Biochemist: Which surface does this minibinder cover on its target, the water stress and hypersensitive response domain-containing protein from Sorangium?

The target sequence is: MRSPLLAAALSLVACSRPEPPTLKPEVAAVTAVTAQGIDLRVQIQAYNPNSVDLSTRSLKATVLLDGKIDVGTVTVPTPLKLRSKQWTRIDAPLSVKWQDLTSIAALAAQGRGVPYQVNGTVAIGGETLNVDVPFRLAGTLTQEQLVTVIGNSLPVLPLPGLR

The starting binder, 71 residues long, is: SRAKIRKKMRLLIKYFGAFYRNQMRTWRKQLKENEGGDEALRARIKQKMKVLRIRYERLMKSFREQLAANA

Predicted structure:
Amino acid sequence: MRSPLLAAALSLVACSRPEPPTLKPEVAAVTAVTAQGIDLRVQIQAYNPNSVDLSTRSLKATVLLDGKIDVGTVTVPTPLKLRSKQWTRIDAPLSVKWQDLTSIAALAAQGRGVPYQVNGTVAIGGETLNVDVPFRLAGTLTQEQLVTVIGNSLPVLPLPGLR
Amino acid sequence: SRAKIRKKMRLLIKYFGAFYRNQMRTWRKQLKENEGGDEALRARIKQKMKVLRIRYERLMKSFREQLAANA
Repeated sequence: MRSPLLAAALSLVACSRPEPPTLKPEVAAVTAVTAQGIDLRVQIQAYNPNSVDLSTRSLKATVLLDGKIDVGTVTVPTPLKLRSKQWTRIDAPLSVKWQDLTSIAALAAQGRGVPYQVNGTVAIGGETLNVDVPFRLAGTLTQEQLVTVIGNSLPVLPLPGLR
Repeated sequence: SRAKIRKKMRLLIKYFGAFYRNQMRTWRKQLKENEGGDEALRARIKQKMKVLRIRYERLMKSFREQLAANA
């Protein structure tokens, strides 16, 4: 036993940090598609493995279409308590504006479903913890959902990416 | 510049036109495949086609007006 100071330092590091919550992403469902943008509902289960309560502060997400078209990034406040040793459901609405309507129209014109990814983080904290926990969800925009770009487009408003 | 706006408007007309034609073709095919079938399903498809046609015509009118304004 020649390094008791090293063992003490390792013990202090291990004791100073509660475990980050576990996220189980469930669904990213499209709720609206318009000429202005895309609305989604993101549902994530979060497990707090610690003996103290934590809270979520915000959810930050980036939406990609067809694996390459970055629609944008949004941050949504998600003030939820994550009770000790329990699962909590995070249910966050996202609204992301199109940066380039021409790219979305070109994807719609392909006559197939358009895969999407939602890549993001949930900001989780307490008195001594502040972490961003990542998540990833995927889905497909159907041709019928893309119909609502035409149906919900507001022809009297200037379109994004045309100014 | 007006030239950039016109180019984008022409692309939008092209792409939304192709999308509209593809969707109408799909719904016409479904109506043909369900000839003499479920009347409620056929009515829902016809209503979707009517709504899309009206909104498509409004959208195309808006794009053509933007082209004219930026001629």

Structural biologist: Two binder helices cover a largely nonpolar patch formed by target residues L101 to A109 and Q143 to N152, along with the stretch from L159 to L162. Target Q143 and E144 give it a polar edge. All the structures and outcomes here are computed predictions, and no binding has been measured.

Biochemist: What happens with the binder replacements F16->G and F63->Y?

Structural biologist: The predicted effect is strongly negative. Binder F16 rests against target L101, A105, V149 and I150, and binder F63 against target L159, but this candidate cannot be placed reliably. Glycine removes a large nonpolar side chain and tends to loosen helices, a plausible cause, although the two replacements cannot be separated.

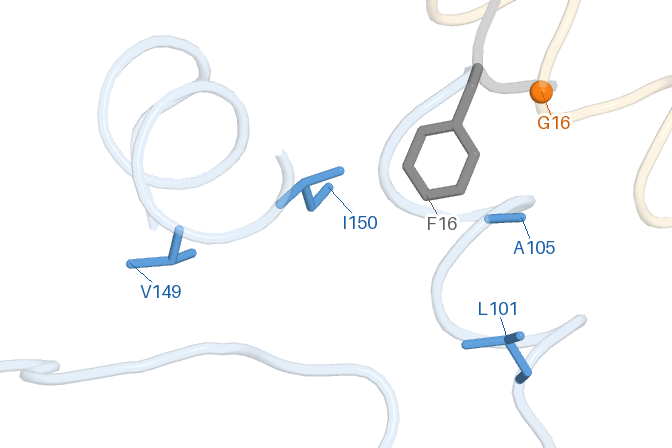
Binder F16->G beside target L101, A105, V149 and I150, with the old side chain gray, the new one orange and target residues blue. Only one of the repeated predictions is pictured each time, with dashes for its possible hydrogen bonds; a bond that most other predictions lack is treated as absent in the text.

Biochemist: How does M9->I compare with the start?

Structural biologist: It has a large negative predicted effect. Binder M9, in the first helix, lies against target L162, and with isoleucine no dependable complex emerges. A side chain branched close to the backbone may fit less well than flexible methionine.

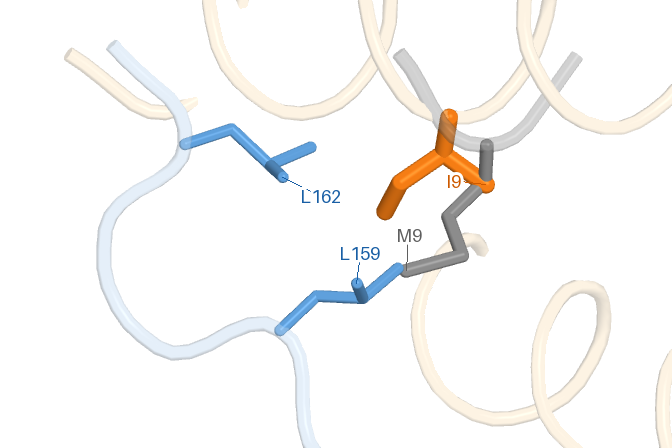
Binder M9->I with target L159 and L162.

Biochemist: And L52->A with R58->E, in the second helix?

Structural biologist: The predicted effect is negative by a wide margin. Binder L52 contacts target I150, while binder R58 has no consistent partner. The candidate's position on the target is uncertain. Alanine may leave a nonpolar gap, but the charge reversal could also contribute.

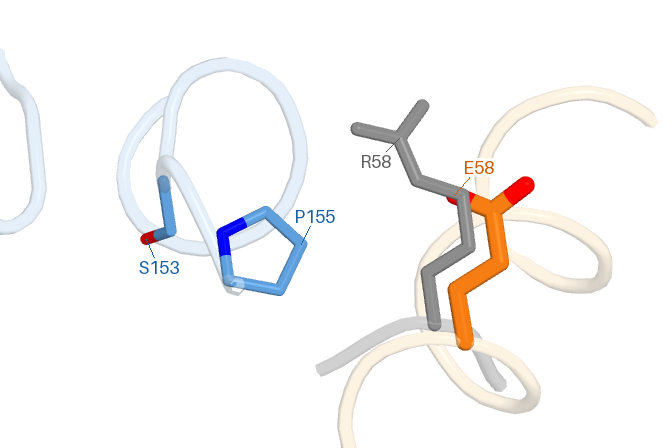
Binder R58->E, overlaid on the earlier design's pose, near target S153 and P155.

Biochemist: What about Y15->W together with R55->V?

Structural biologist: That pair is sharply negative in the prediction. Binder Y15 covers target T102, A105, A106 and A109. Binder R55 lies along target I150 and G151, hydrogen bonding to the G151 backbone and to N152. The candidate has no trustworthy placement. Tryptophan may be too bulky, and valine's side chain cannot form those bonds, so either could be responsible.

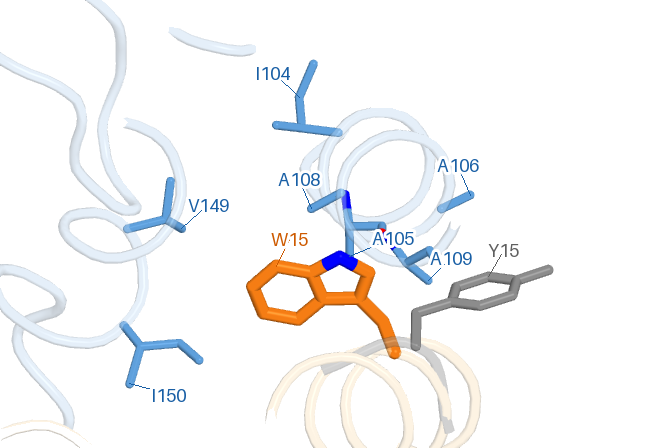
Binder Y15->W, superimposed on the earlier design's pose, with target residues including A105, A106, A109 and I150.

Biochemist: How does F19->H fare alongside F63->Y?

Structural biologist: Its predicted effect is heavily negative, so the start remains the current lead. Binder F19 sits among target A108, Q143, L146, V147 and I150, and binder F63 meets target L159. No clear arrangement is predicted after the replacements. Polar histidine may suit that mostly greasy site poorly, though both candidates containing F63->Y fare badly, so it remains a suspect too.

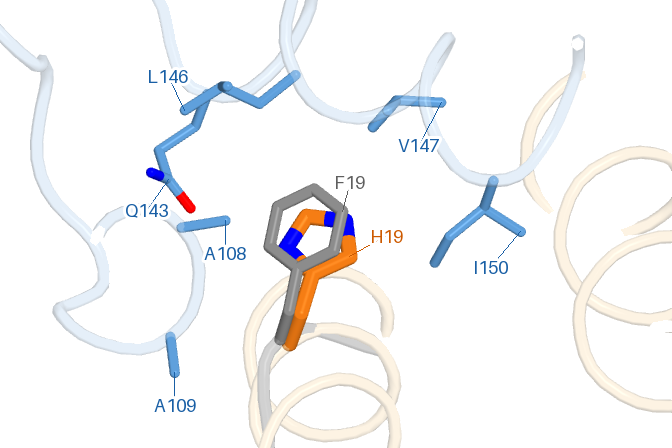
Binder F19->H, overlaid on the earlier design's pose, among target A108, A109, Q143, L146, V147 and I150.

Biochemist: What comes of W27->Y with Y56->F?

Structural biologist: The predicted effect is positive, and this candidate becomes the current lead, carrying both replacements forward. Binder W27 only grazes target V147, whereas Y27 hydrogen bonds to target E144. Binder position 56 brushes target I150 before and after, though losing the hydroxyl may suit that nonpolar neighbor. This comparison cannot tell us which replacement helps.

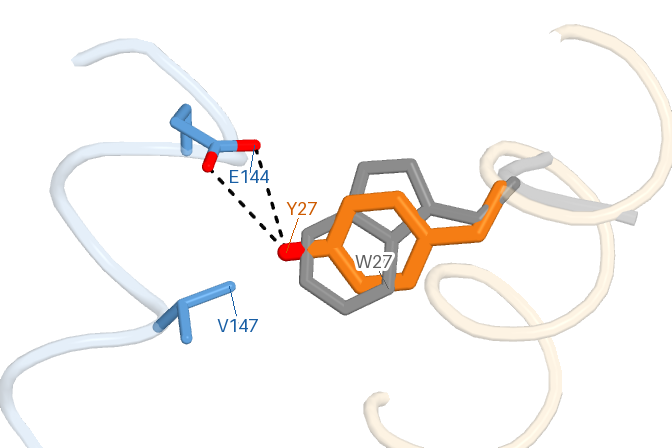
Binder W27->Y with target E144 and V147.

Biochemist: On that background, what does F19->I do?

Structural biologist: It has a positive predicted effect and joins the current lead. Binder F19 contacts target A108, Q143, L146, V147 and I150, while I19 meets target A105, A108, A109 and V147. Nearby, binder A18 gains contact with target A109, and binder N22 reaches target G111 and uses its backbone to hydrogen bond with target Q143. The smaller, still nonpolar side chain may let the helix settle closer.

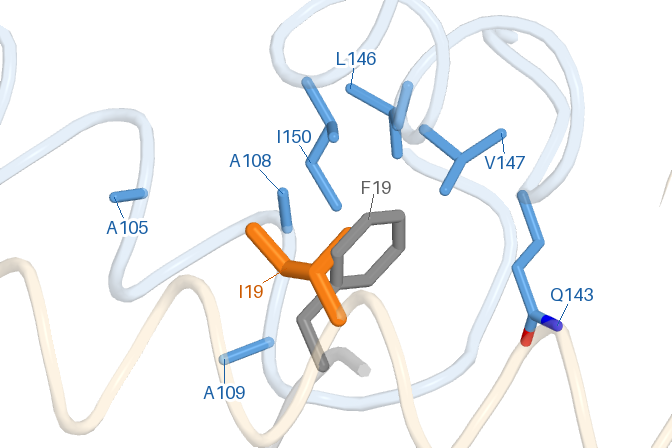
Binder F19->I among target A105, A108, A109, Q143, L146, V147 and I150.

Biochemist: What about Y15->D?

Structural biologist: A strongly negative effect is predicted. Binder Y15 spans target T102, A105, A106 and A109, and with aspartate the binder has no reliable position. A short, charged side chain probably pays heavily for leaving water to face this alanine-rich surface.

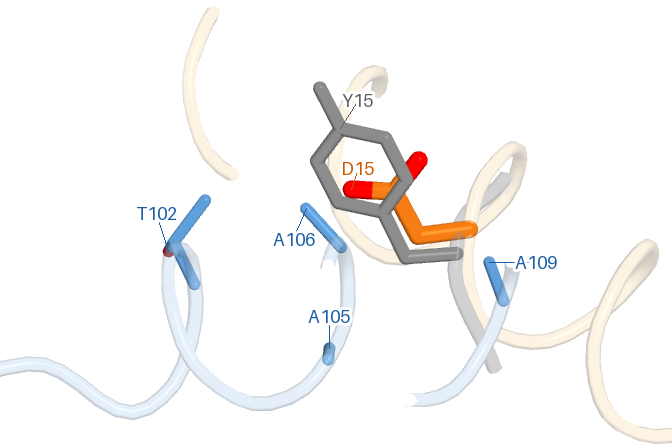
Binder Y15->D facing target T102, A105, A106 and A109.

Biochemist: How does M9->I behave in the current lead?

Structural biologist: The predicted effect is negative, though less severe than in the starting design. Either side chain only skims target L162, so that contact explains little. Elsewhere, binder L59 and F63 lose contact with target P155, suggesting an indirect disturbance of that target loop.

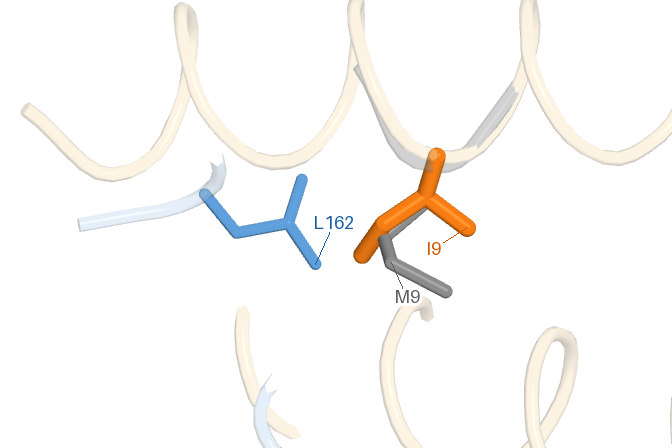
Binder M9->I next to target L162.

Biochemist: And N22->V combined with L59->I?

Structural biologist: Together they have a large negative predicted effect. Binder N22 hydrogen bonds to the backbone of target A109, touches target G111 and bonds through its own backbone to target Q143. Binder L59 rests on target I150 and P155. The candidate yields no credible complex. Valine lacks asparagine's amide, and both new residues branch near the backbone, which may strain the fit, but their shares are unknown.

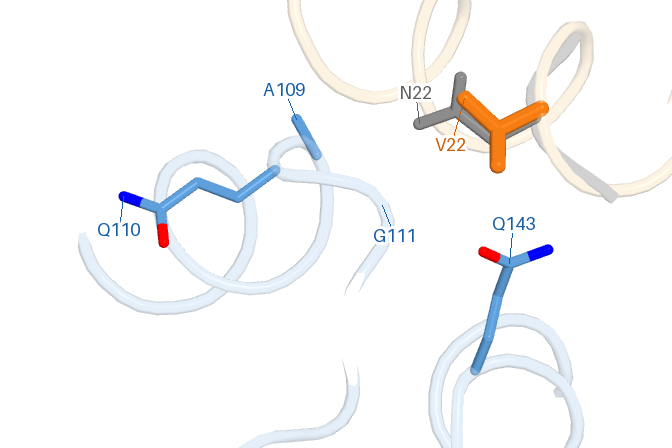
Binder N22->V, superimposed on the earlier design's pose, near target A109, Q110, G111 and Q143.

Biochemist: What does Y15->N give?

Structural biologist: It comes out negative in the prediction. Binder N15 keeps tyrosine's contacts with target A105, A106 and A109, but loses target T102. The setback is milder than with aspartate, suggesting that this surface tolerates a neutral amide better than a charge while preferring tyrosine's reach.

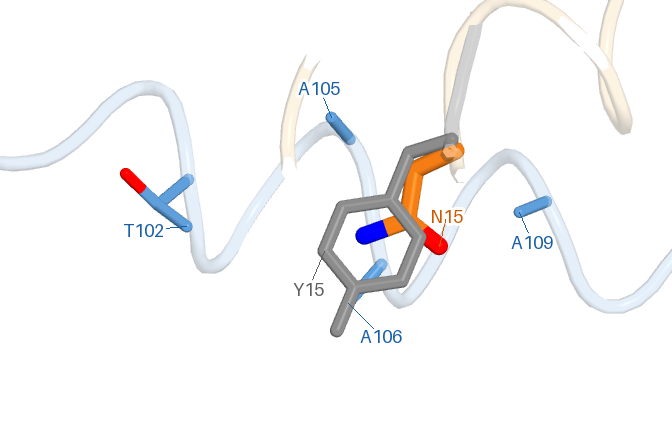
Binder Y15->N facing target T102, A105, A106 and A109.

Biochemist: How about Q23->M?

Structural biologist: The predicted effect is sharply negative. Binder Q23 hydrogen bonds to target Q143 and touches target V147. Methionine lies against target Q143, E144 and V147 without that bond, and the binder shifts. Binder K8 loses its bond to the backbone of target G161 and its contact with target L162, while binder N22 leaves target G111. The glutamine may help hold the helix in register.

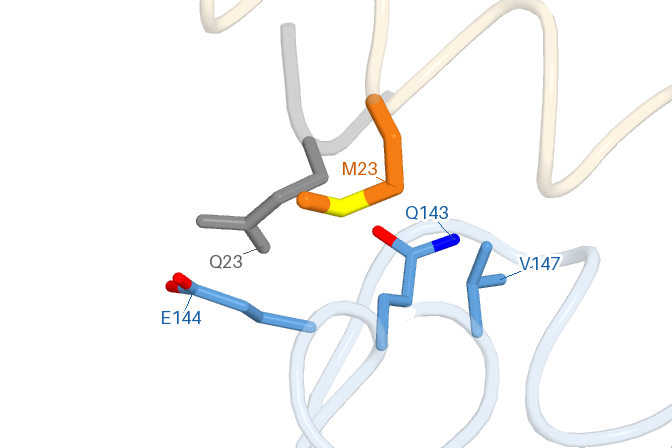
Binder Q23->M with target Q143, E144 and V147.

Biochemist: What happens with Y27->W?

Structural biologist: Here the predicted effect is positive, and the candidate becomes the current lead. Binder Y27's hydrogen bond to target E144 gives way to tryptophan resting against the same residue. Binder I5, M9 and Q23 gain contacts with target P160, L159 and E144, respectively, although binder K8 loses its links to target G161 and L162. The broader ring may seat the helix better. Since this restores the starting residue, Y56->F may explain the earlier paired gain, but binder position 19 has also changed in between.

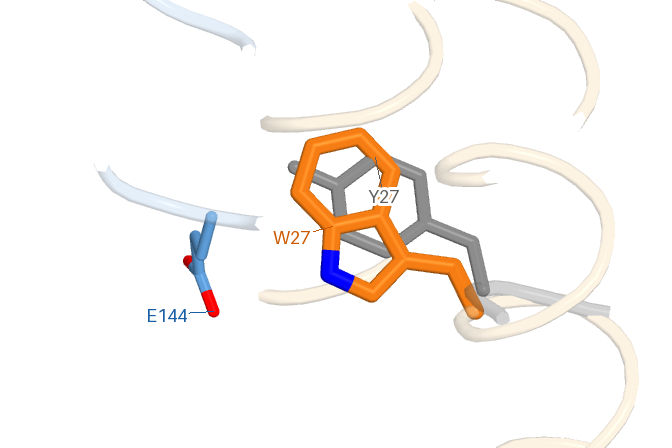
Binder Y27->W beside target E144.

Biochemist: And Y15->W paired with R55->Y?

Structural biologist: The prediction shows a heavily negative effect. In the current lead, binder Y15 covers target T102, A105, A106 and A109, and binder R55 follows target I150, G151 and N152. The candidate's placement is unresolved. Either new ring could fit poorly, and because both candidates with W15 also replace R55, neither position can be blamed alone.

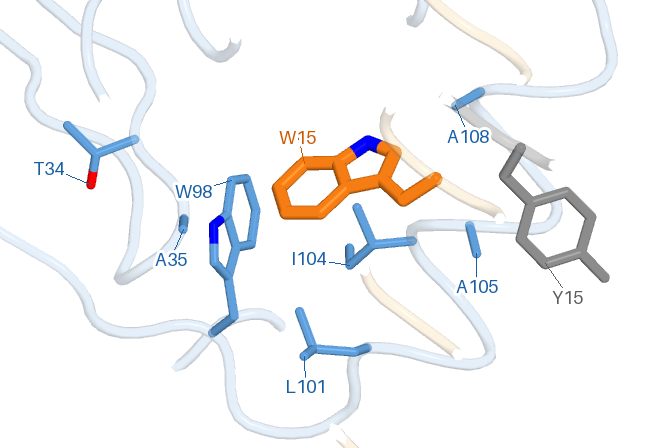
Binder Y15->W with target residues including W98, L101, I104, A105 and A108.

Biochemist: What about I19->W with F56->M?

Structural biologist: Their predicted effect is large and negative. Binder I19 nestles among target A105, A108, A109, V147 and I150, and binder F56 now leans on target I150. With both replaced, no convincing arrangement appears. Tryptophan may overfill a site that suits isoleucine, although losing the ring at binder position 56 could matter too.

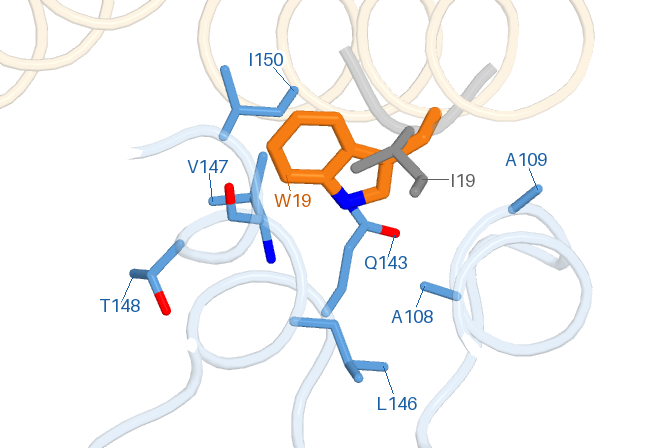
Binder I19->W, overlaid on the earlier design's pose, with target residues including A108, A109, V147 and I150.

Biochemist: How does F16->V fare?

Structural biologist: Its predicted effect is strongly negative. Binder F16 bridges target L101, V149 and I150, whereas valine reaches only I150. Binder M9, L12 and R55 also lose their respective contacts with target L159, T102 and I150. Being nonpolar seems insufficient here without the size to span the patch.

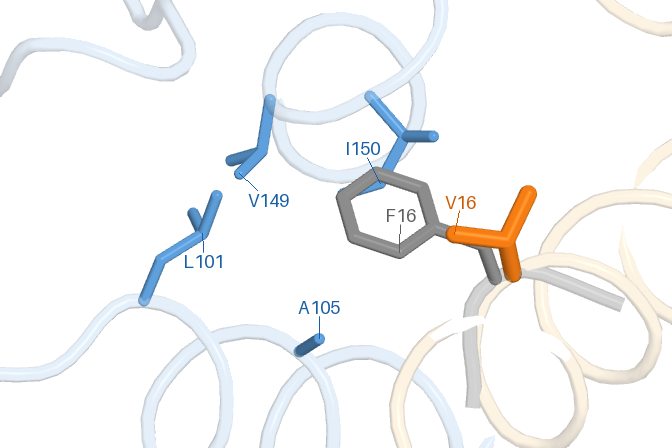
Binder F16->V beside target L101, A105, V149 and I150.

Biochemist: Which design ranks best overall?

Structural biologist: The one with F19->I and Y56->F, and with the starting W27 restored. Relative to the start, the predicted effect is strongly positive, and the interface is modelled with confidence.

Its sequence is: SRAKIRKKMRLLIKYFGAIYRNQMRTWRKQLKENEGGDEALRARIKQKMKVLRIRFERLMKSFREQLAANA

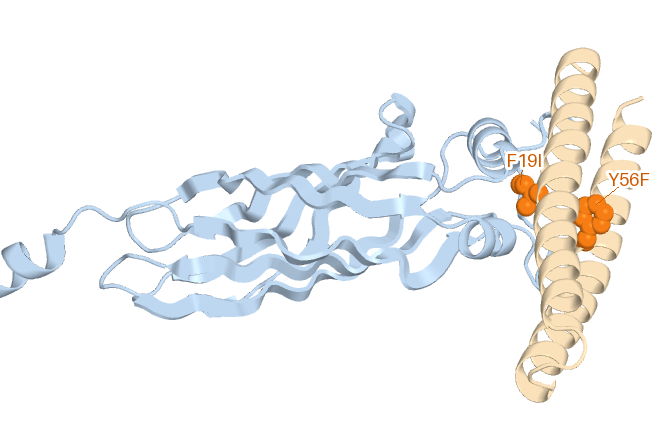
The whole final complex, with the target pale blue, the binder pale orange and the side chains from F19->I and Y56->F as orange spheres.

Biochemist: So what does this target want from a binder?

Structural biologist: The predictions favor a first helix with carefully sized side chains across the nonpolar patch. Binder Y15 covers the target's alanine-rich helix, binder F16 spans target L101 to I150, and compact I19 fits between the target's helices. At the polar edge, they favor hydrogen-bonding glutamine at binder position 23 and tryptophan over tyrosine at 27. Binder N22 bonds to the backbone of target A109, and binder K48 forms a salt bridge with target E144.

On the second helix, binder L52, F56 and L59, with the long side chain of R55, surround target I150, though the evidence for those residues comes only from paired replacements.

The predictions disfavor short polar or acidic residues at binder position 15, small ones at 16, isoleucine in place of flexible methionine at 9, and methionine at 23. Tryptophan at 15 or 19, histidine at 19, valine at 22 and tyrosine at 63 also warrant caution, although none is assessed alone.